# Sequence changes in a minibinder for a PPPDE domain-containing protein

The target is a PPPDE domain-containing protein from Hyphomicrobiales.

Target sequence: MAAALNSAGKGQHHTSRREADQRAGQYFVEFRSRYALSYGHTFLVHGRLNARGEVGQVTADQVAGLHPAGEGPQLWSVGHVVPVPSETGPSDGDLEDEYISARFRVVMDEAQYRRVAAYIRDKQETSPMWHAVLNNCNRWVGEVAQFMGLEAPSNTLLYPADYIASLRALNNGKVKEVEFTSDRVQ

Starting binder: MTFEEQVDDFYAMKRDHLAANPDFSPEERAEFERHLAVARAILLGDLDAAPEIPEETARMLRDYAEEKRR

Folding the sequences together gives this model.
């Protein structure tokens, strides 16, 4: 008898409340380093956090970073002397969570994210050259951080994991952080 | 840490990585050692180290080094 009195009304209130809150997705840029046989690499991933507030599975279009073009060490080697052609999407290992050596996540609203994502896409299209000192993966990522209003480490010659750790330390207390891990080849 | 020490650390890290990496051929190792020596020399102010390097790149490296020494 009492159960029949409540069953009719709940479905409609249920739907309305969910719709009002669904636009509130949080967004992120996560600065990352990974170790690799070729020294290591600093890059970033970006997108929308999942319902649990997690980065979730990352796809290739969410990855940005600056690295020498090609698959062998030749351009990397030459790029210590003169600028060499670059690529700005994922490199091998960037999509594999077990290779992450350090990370630093910044959470933002949709309007902030749209500006940062547009900046990242433009930077990818306007970065044709890599140089180990003058325009390396650390500096490229640091310029994205600066666009976001963060302080970037002045020493861009650090190992990638140390660069990301320094970036996090310079901006401590400004953003949401995740556990730092580091595994570098010396 | 002085700029010279940062350059020395950078160099040491690259040489250690090269030594530990089994995928470099002897020719690739020799070429990389030459490139590192040139890069280091320019950063430390040896203007004669790589006379064939483009002048704009050499100037940018010298400017970089000068700023970091401040």

All structures, and the effect of every change, are computed predictions rather than measurements.

1. The first round changes His17 to Ser in helix 1 of the binder, where histidine packs against the target's Leu37, Ser38, Tyr39 and Trp76. The predicted interaction is essentially undisturbed, so the parent, meaning the best design so far, remains the starting binder. Serine touches only Ser38 but hydrogen-bonds to its backbone, which may offset the lost packing.

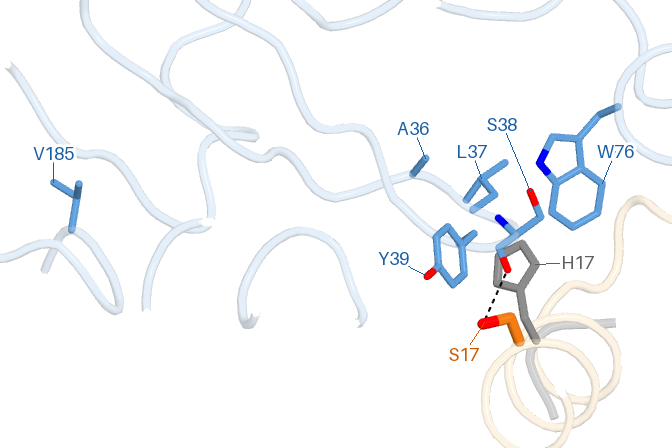
His17 to Ser near target Leu37, Ser38, Tyr39 and Trp76, with the old side chain gray, the new one orange and the target's residues blue. Each close-up shows one of several predicted models, with close polar atoms joined by dashes; the text follows the consensus of the predictions, so the two can differ.

2. Next is Pro54 to Met, in the binder loop before helix 3, where proline rests on the target's Val82. The result is predicted to be a far looser binder than the parent and is dropped. No reliable pose emerges, so contacts cannot explain the loss; a long, greasy side chain may fit this loop poorly.

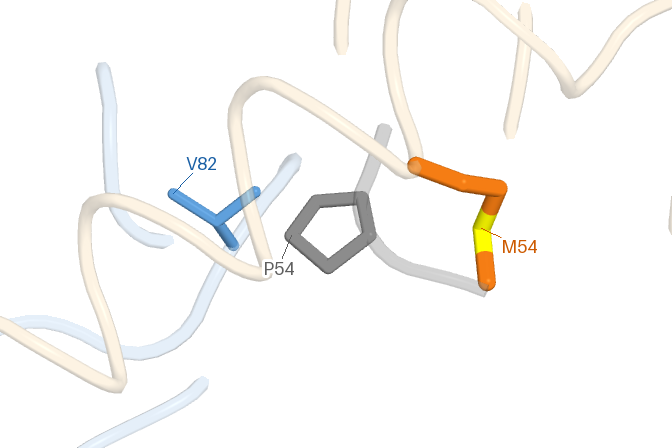
Pro54 to Met beside target Val82, with the variant overlaid on the parent's pose.

3. This round combines Gln6 to Glu, Phe10 to Trp and His17 to Ile in helix 1. On the target, the glutamine touches Asn155, the phenylalanine Ala132, Val133 and Leu157, and the histidine residues 37 to 39 and Trp76. The variant is predicted to bind more strongly and becomes the parent. Glu6 keeps Asn155, Trp10 exchanges Ala132 for His80, and Ile17 shifts to Tyr159. Meanwhile the binder's Lys14 loses its packing on Tyr39 and Trp76, and its Leu36 on His80. The larger indole and the nonpolar isoleucine plausibly suit this aromatic and aliphatic surface, but no single change can be credited.

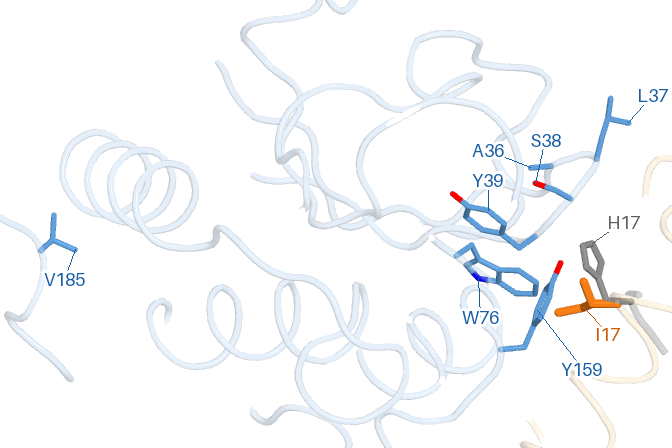
His17 to Ile among target Leu37, Ser38, Tyr39, Trp76 and Tyr159.

4. Glu31 to Ala shortens a residue in binder helix 2 that has no lasting contact with the target. It leaves predicted affinity about the same, and the parent is kept. Alanine only grazes the target's Ser77, so the position probably contributes little.

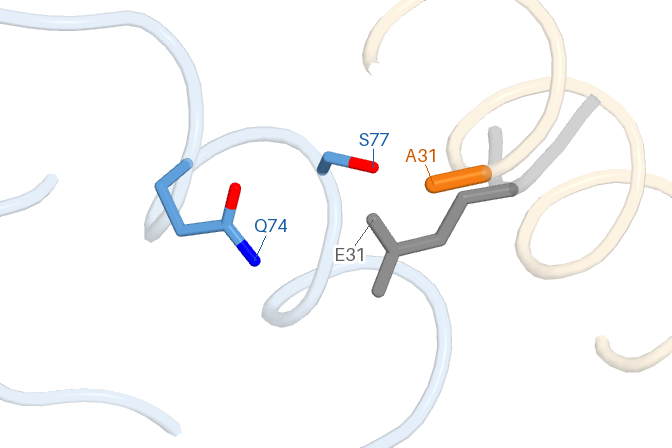
Glu31 to Ala near target Gln74 and Ser77.

5. Ile17 to Val removes a carbon from the helix 1 side chain that lies against the target's Tyr159. The change is predicted to be neutral and is not retained. Valine packs on the target's Tyr39 instead, and one tyrosine ring seems to serve as well as the other.

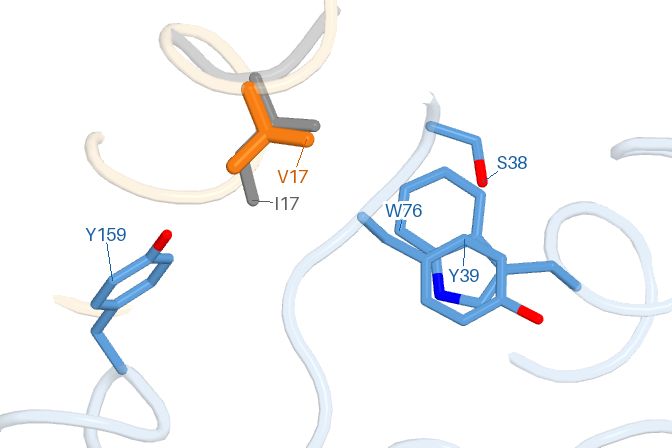
Ile17 to Val with target Tyr39 and Tyr159.

6. Leu43 to Trp enlarges a residue in binder helix 2 that contacts the target's Val133. The predicted interaction is severely undermined, and the parent stands. The variant cannot be placed with confidence, but a likely reason is that the rigid indole overfills a space suited to leucine.

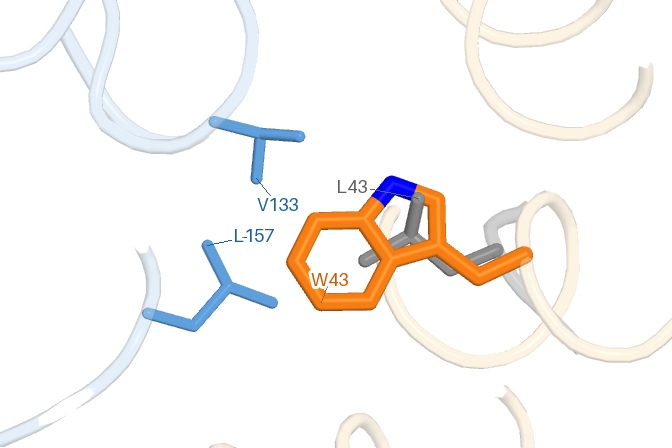
Leu43 to Trp near target Val133 and Leu157.

7. The change under evaluation is Thr57 to Ser in binder helix 3, where threonine only brushes the target's Val81, Val82, Pro83 and His131. The result is a tighter predicted binder and becomes the parent. Ser57 packs on Val82, and three further binder residues gain contacts: Val38 with the target's Val81, Met60 with Pro83, and Leu61 with His131. Losing the branching methyl group may let the helix settle closer to the target.

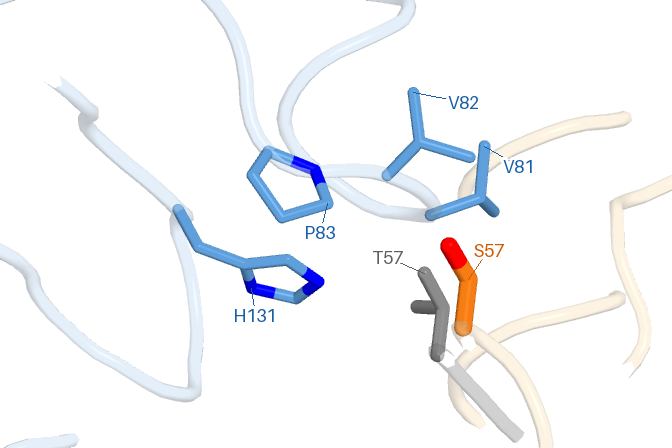
Thr57 to Ser beside target Val81, Val82, Pro83 and His131.

8. This round tests Leu36 to Val in binder helix 2, at the very edge of contact with the target's His80. The variant is predicted to bind about as strongly as the parent, which stays. Valine does pack on His80, but this apparently adds little where the binder's Trp10, Lys14 and Phe32 already meet that ring.

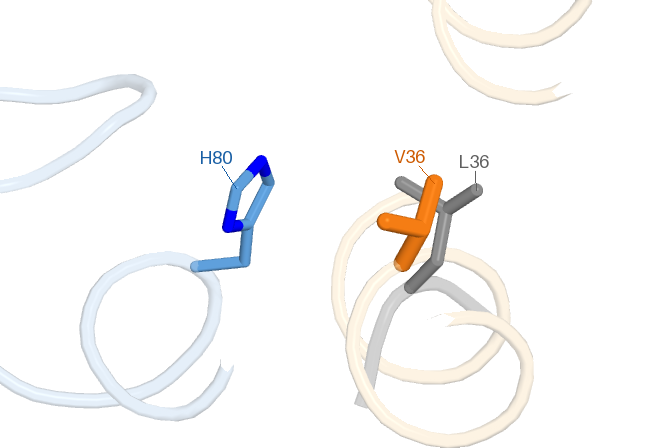
Leu36 to Val next to target His80.

9. Glu6 to Trp in helix 1 accompanies Leu61 to Val and Tyr64 to Ser in helix 3. The glutamate touches the target's Asn155; the leucine and tyrosine both cover its Val133 and Leu134, and the leucine also reaches His131. Together the changes greatly decrease predicted affinity and are discarded. No dependable complex is obtained. Shrinking two neighboring side chains could uncover the hydrophobic target loop, although the new tryptophan may also be responsible.

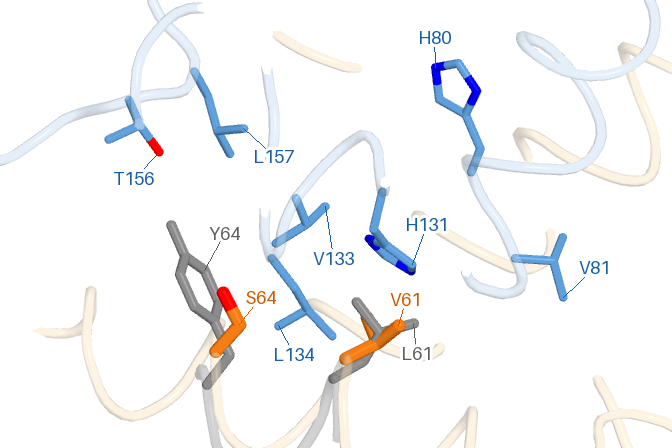
Leu61 to Val and Tyr64 to Ser near target His131, Val133 and Leu134.

10. Met60 to Gln puts an amide on binder helix 3, where methionine spans the target's Pro83 and Leu134. No appreciable effect is predicted, and the parent is unchanged. Glutamine gives up Pro83 but keeps Leu134, suggesting that a polar side chain of similar length suffices here.

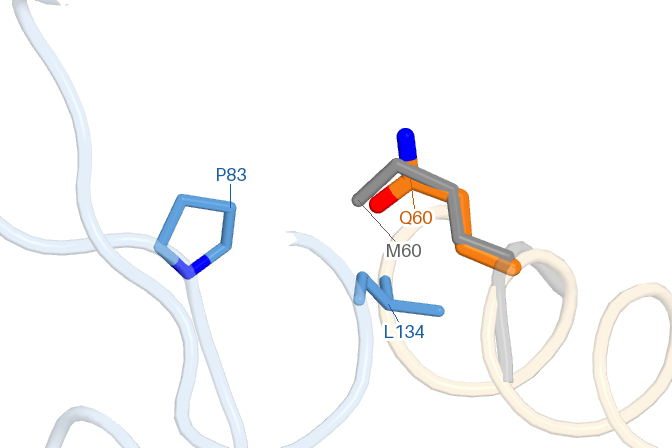
Met60 to Gln with target Pro83 and Leu134.

11. Val7 to Ile and Met13 to Phe in helix 1 are paired with Leu61 to Ser in helix 3. On the target, the valine skims Leu157, the methionine lies on Leu158 and Tyr159, and the leucine meets His131, Val133 and Leu134. The modelled interaction is greatly weakened, and none of the changes is kept. Ile7 and Phe13 reproduce the old contacts, and the binder's Ala39 gains the target's His80, but Ser61 loses Val133 and hardly reaches the other two. That lost hydrophobic packing is the likeliest cause, though this round does not isolate it.

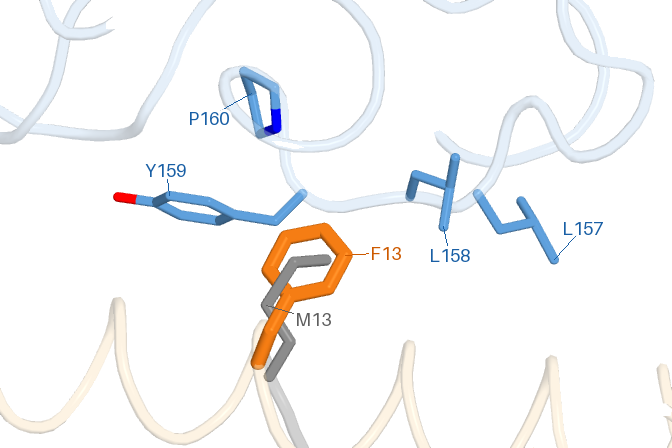
Met13 to Phe near target Leu157, Leu158 and Tyr159.

12. His35 to Phe alters a residue in binder helix 2 that packs on the target's Ser77, Val78 and Val81 and hydrogen-bonds to both the side chain and backbone of Ser77. The result is predicted to be about as tight a binder as the parent and does not replace it. Phenylalanine preserves the packing without the hydrogen bonds. Either the ring matters most, or a better nonpolar match to the valines compensates.

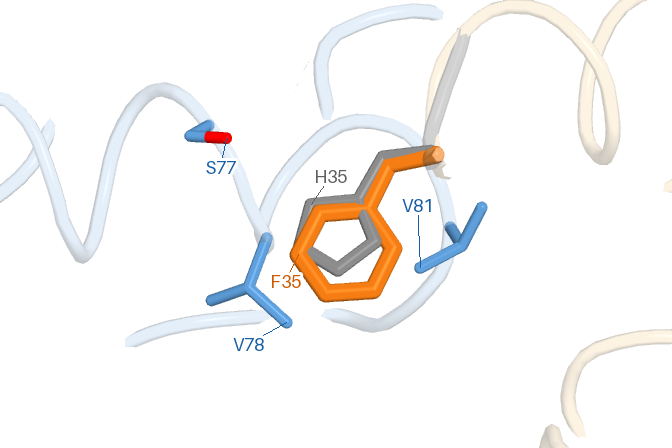
His35 to Phe against target Ser77, Val78 and Val81.

13. This round alters the binder's loops with Asn21 to Phe, Phe24 to Ile and Pro54 to Asp. The asparagine grazes the target's Ser38, the phenylalanine rests on Pro73 and Trp76, and the proline on Val82. Predicted binding is about as strong as before, and the parent remains. Phe21 covers Ser38, Pro73 and Trp76, while Ile24 and Asp54 keep only faint contact with Pro73 and Val82, respectively. Elsewhere in the binder, Lys14 regains Trp76, Phe32 moves from Trp76 and His80 to Pro73 and Gln74, and His35 loses its bond to the Ser77 backbone. The new ring may stand in for the one removed, and proline appears dispensable at position 54, at least in this combination.

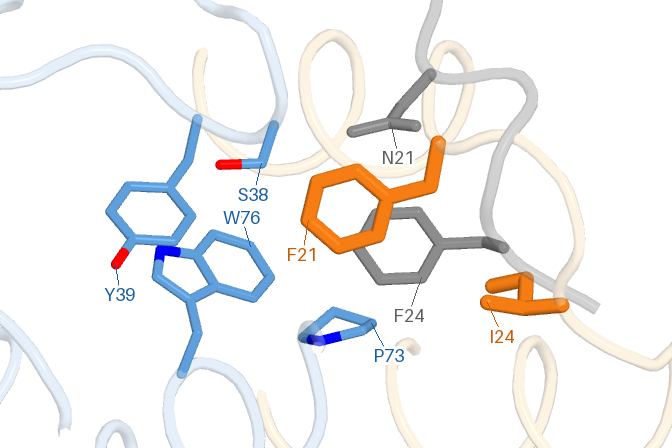
Asn21 to Phe and Phe24 to Ile near target Ser38, Pro73 and Trp76.

14. Phe32 to Gln in helix 2 is combined with Pro54 to Val in the loop and Met60 to Ile in helix 3. On the target, the phenylalanine contacts Trp76, Ser77 and His80, the proline Val82, and the methionine Pro83 and Leu134. The changes sharply lower predicted affinity and are set aside. Without a credible pose, the cause is uncertain. Removing a ring from between two aromatic target residues is a plausible one, but so is another nonpolar replacement for Pro54, or branching at position 60.

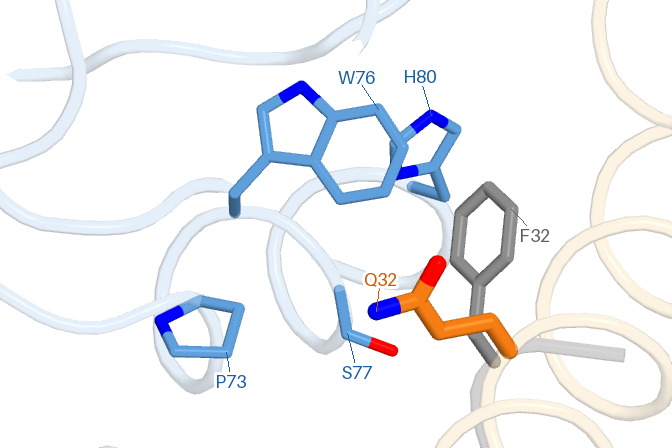
Phe32 to Gln among target Pro73, Trp76, Ser77 and His80.

15. Leu61 to Lys places a charge on binder helix 3, where leucine meets the target's His131, Val133 and Leu134. The change is predicted to be strongly unfavorable and is not adopted. No well-defined pose results. Burying a charge against this largely nonpolar patch is probably costly, and together with rounds 9 and 11 the outcome suggests that the site needs a full-sized hydrophobic side chain.

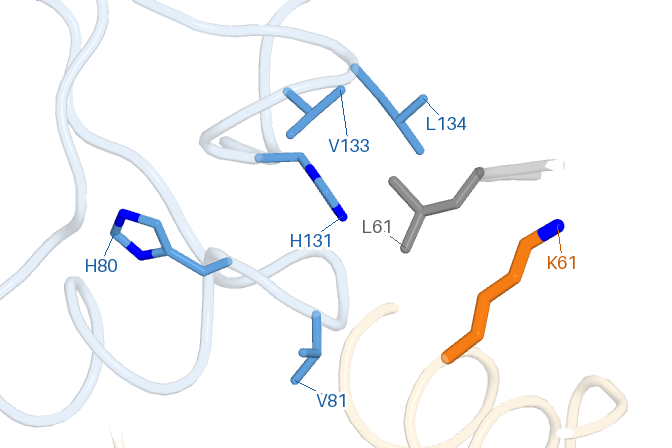
Leu61 to Lys near target His131, Val133 and Leu134, with the variant overlaid on the parent's pose.

The best design is that of round 7, carrying Gln6 to Glu, Phe10 to Trp, His17 to Ile and Thr57 to Ser. Its interface is modelled with confidence, and it is predicted to bind far better than the starting binder.

Final binder: MTFEEEVDDWYAMKRDILAANPDFSPEERAEFERHLAVARAILLGDLDAAPEIPEESARMLRDYAEEKRR

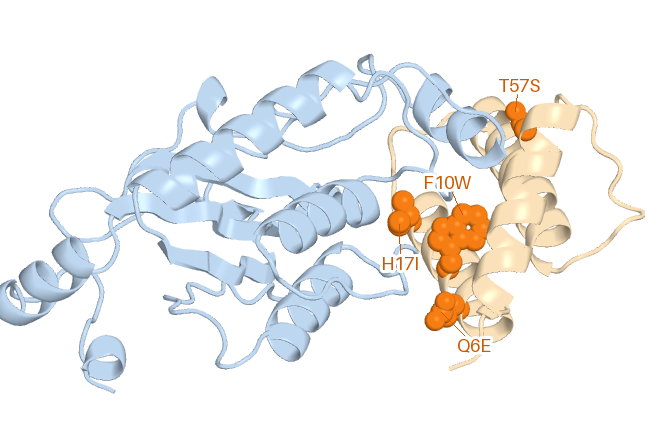
The final complex, with the target pale blue, the binder pale orange and the side chains that differ from the start as orange spheres.

The predictions favor close, mostly nonpolar packing on this target. Its Val133 and Leu134 loop is best covered by leucines at binder positions 43 and 61, alongside Tyr64; tryptophan at 43 and lysine at 61 are each strongly disfavored, and shrinking residue 61 is suspect. The target's stretch from Pro73 to Val81 appears to suit rings, supplied by the binder's Trp10, Phe32, either histidine or phenylalanine at 35, and a phenylalanine at 24 or possibly 21, though only position 35 is tested alone. A small serine at binder position 57 is favored beside the target's Val82, while methionine at 54, and perhaps valine, is best avoided. Binder positions 17, 31, 36 and 60 tolerate the single changes tried, with no predicted gain.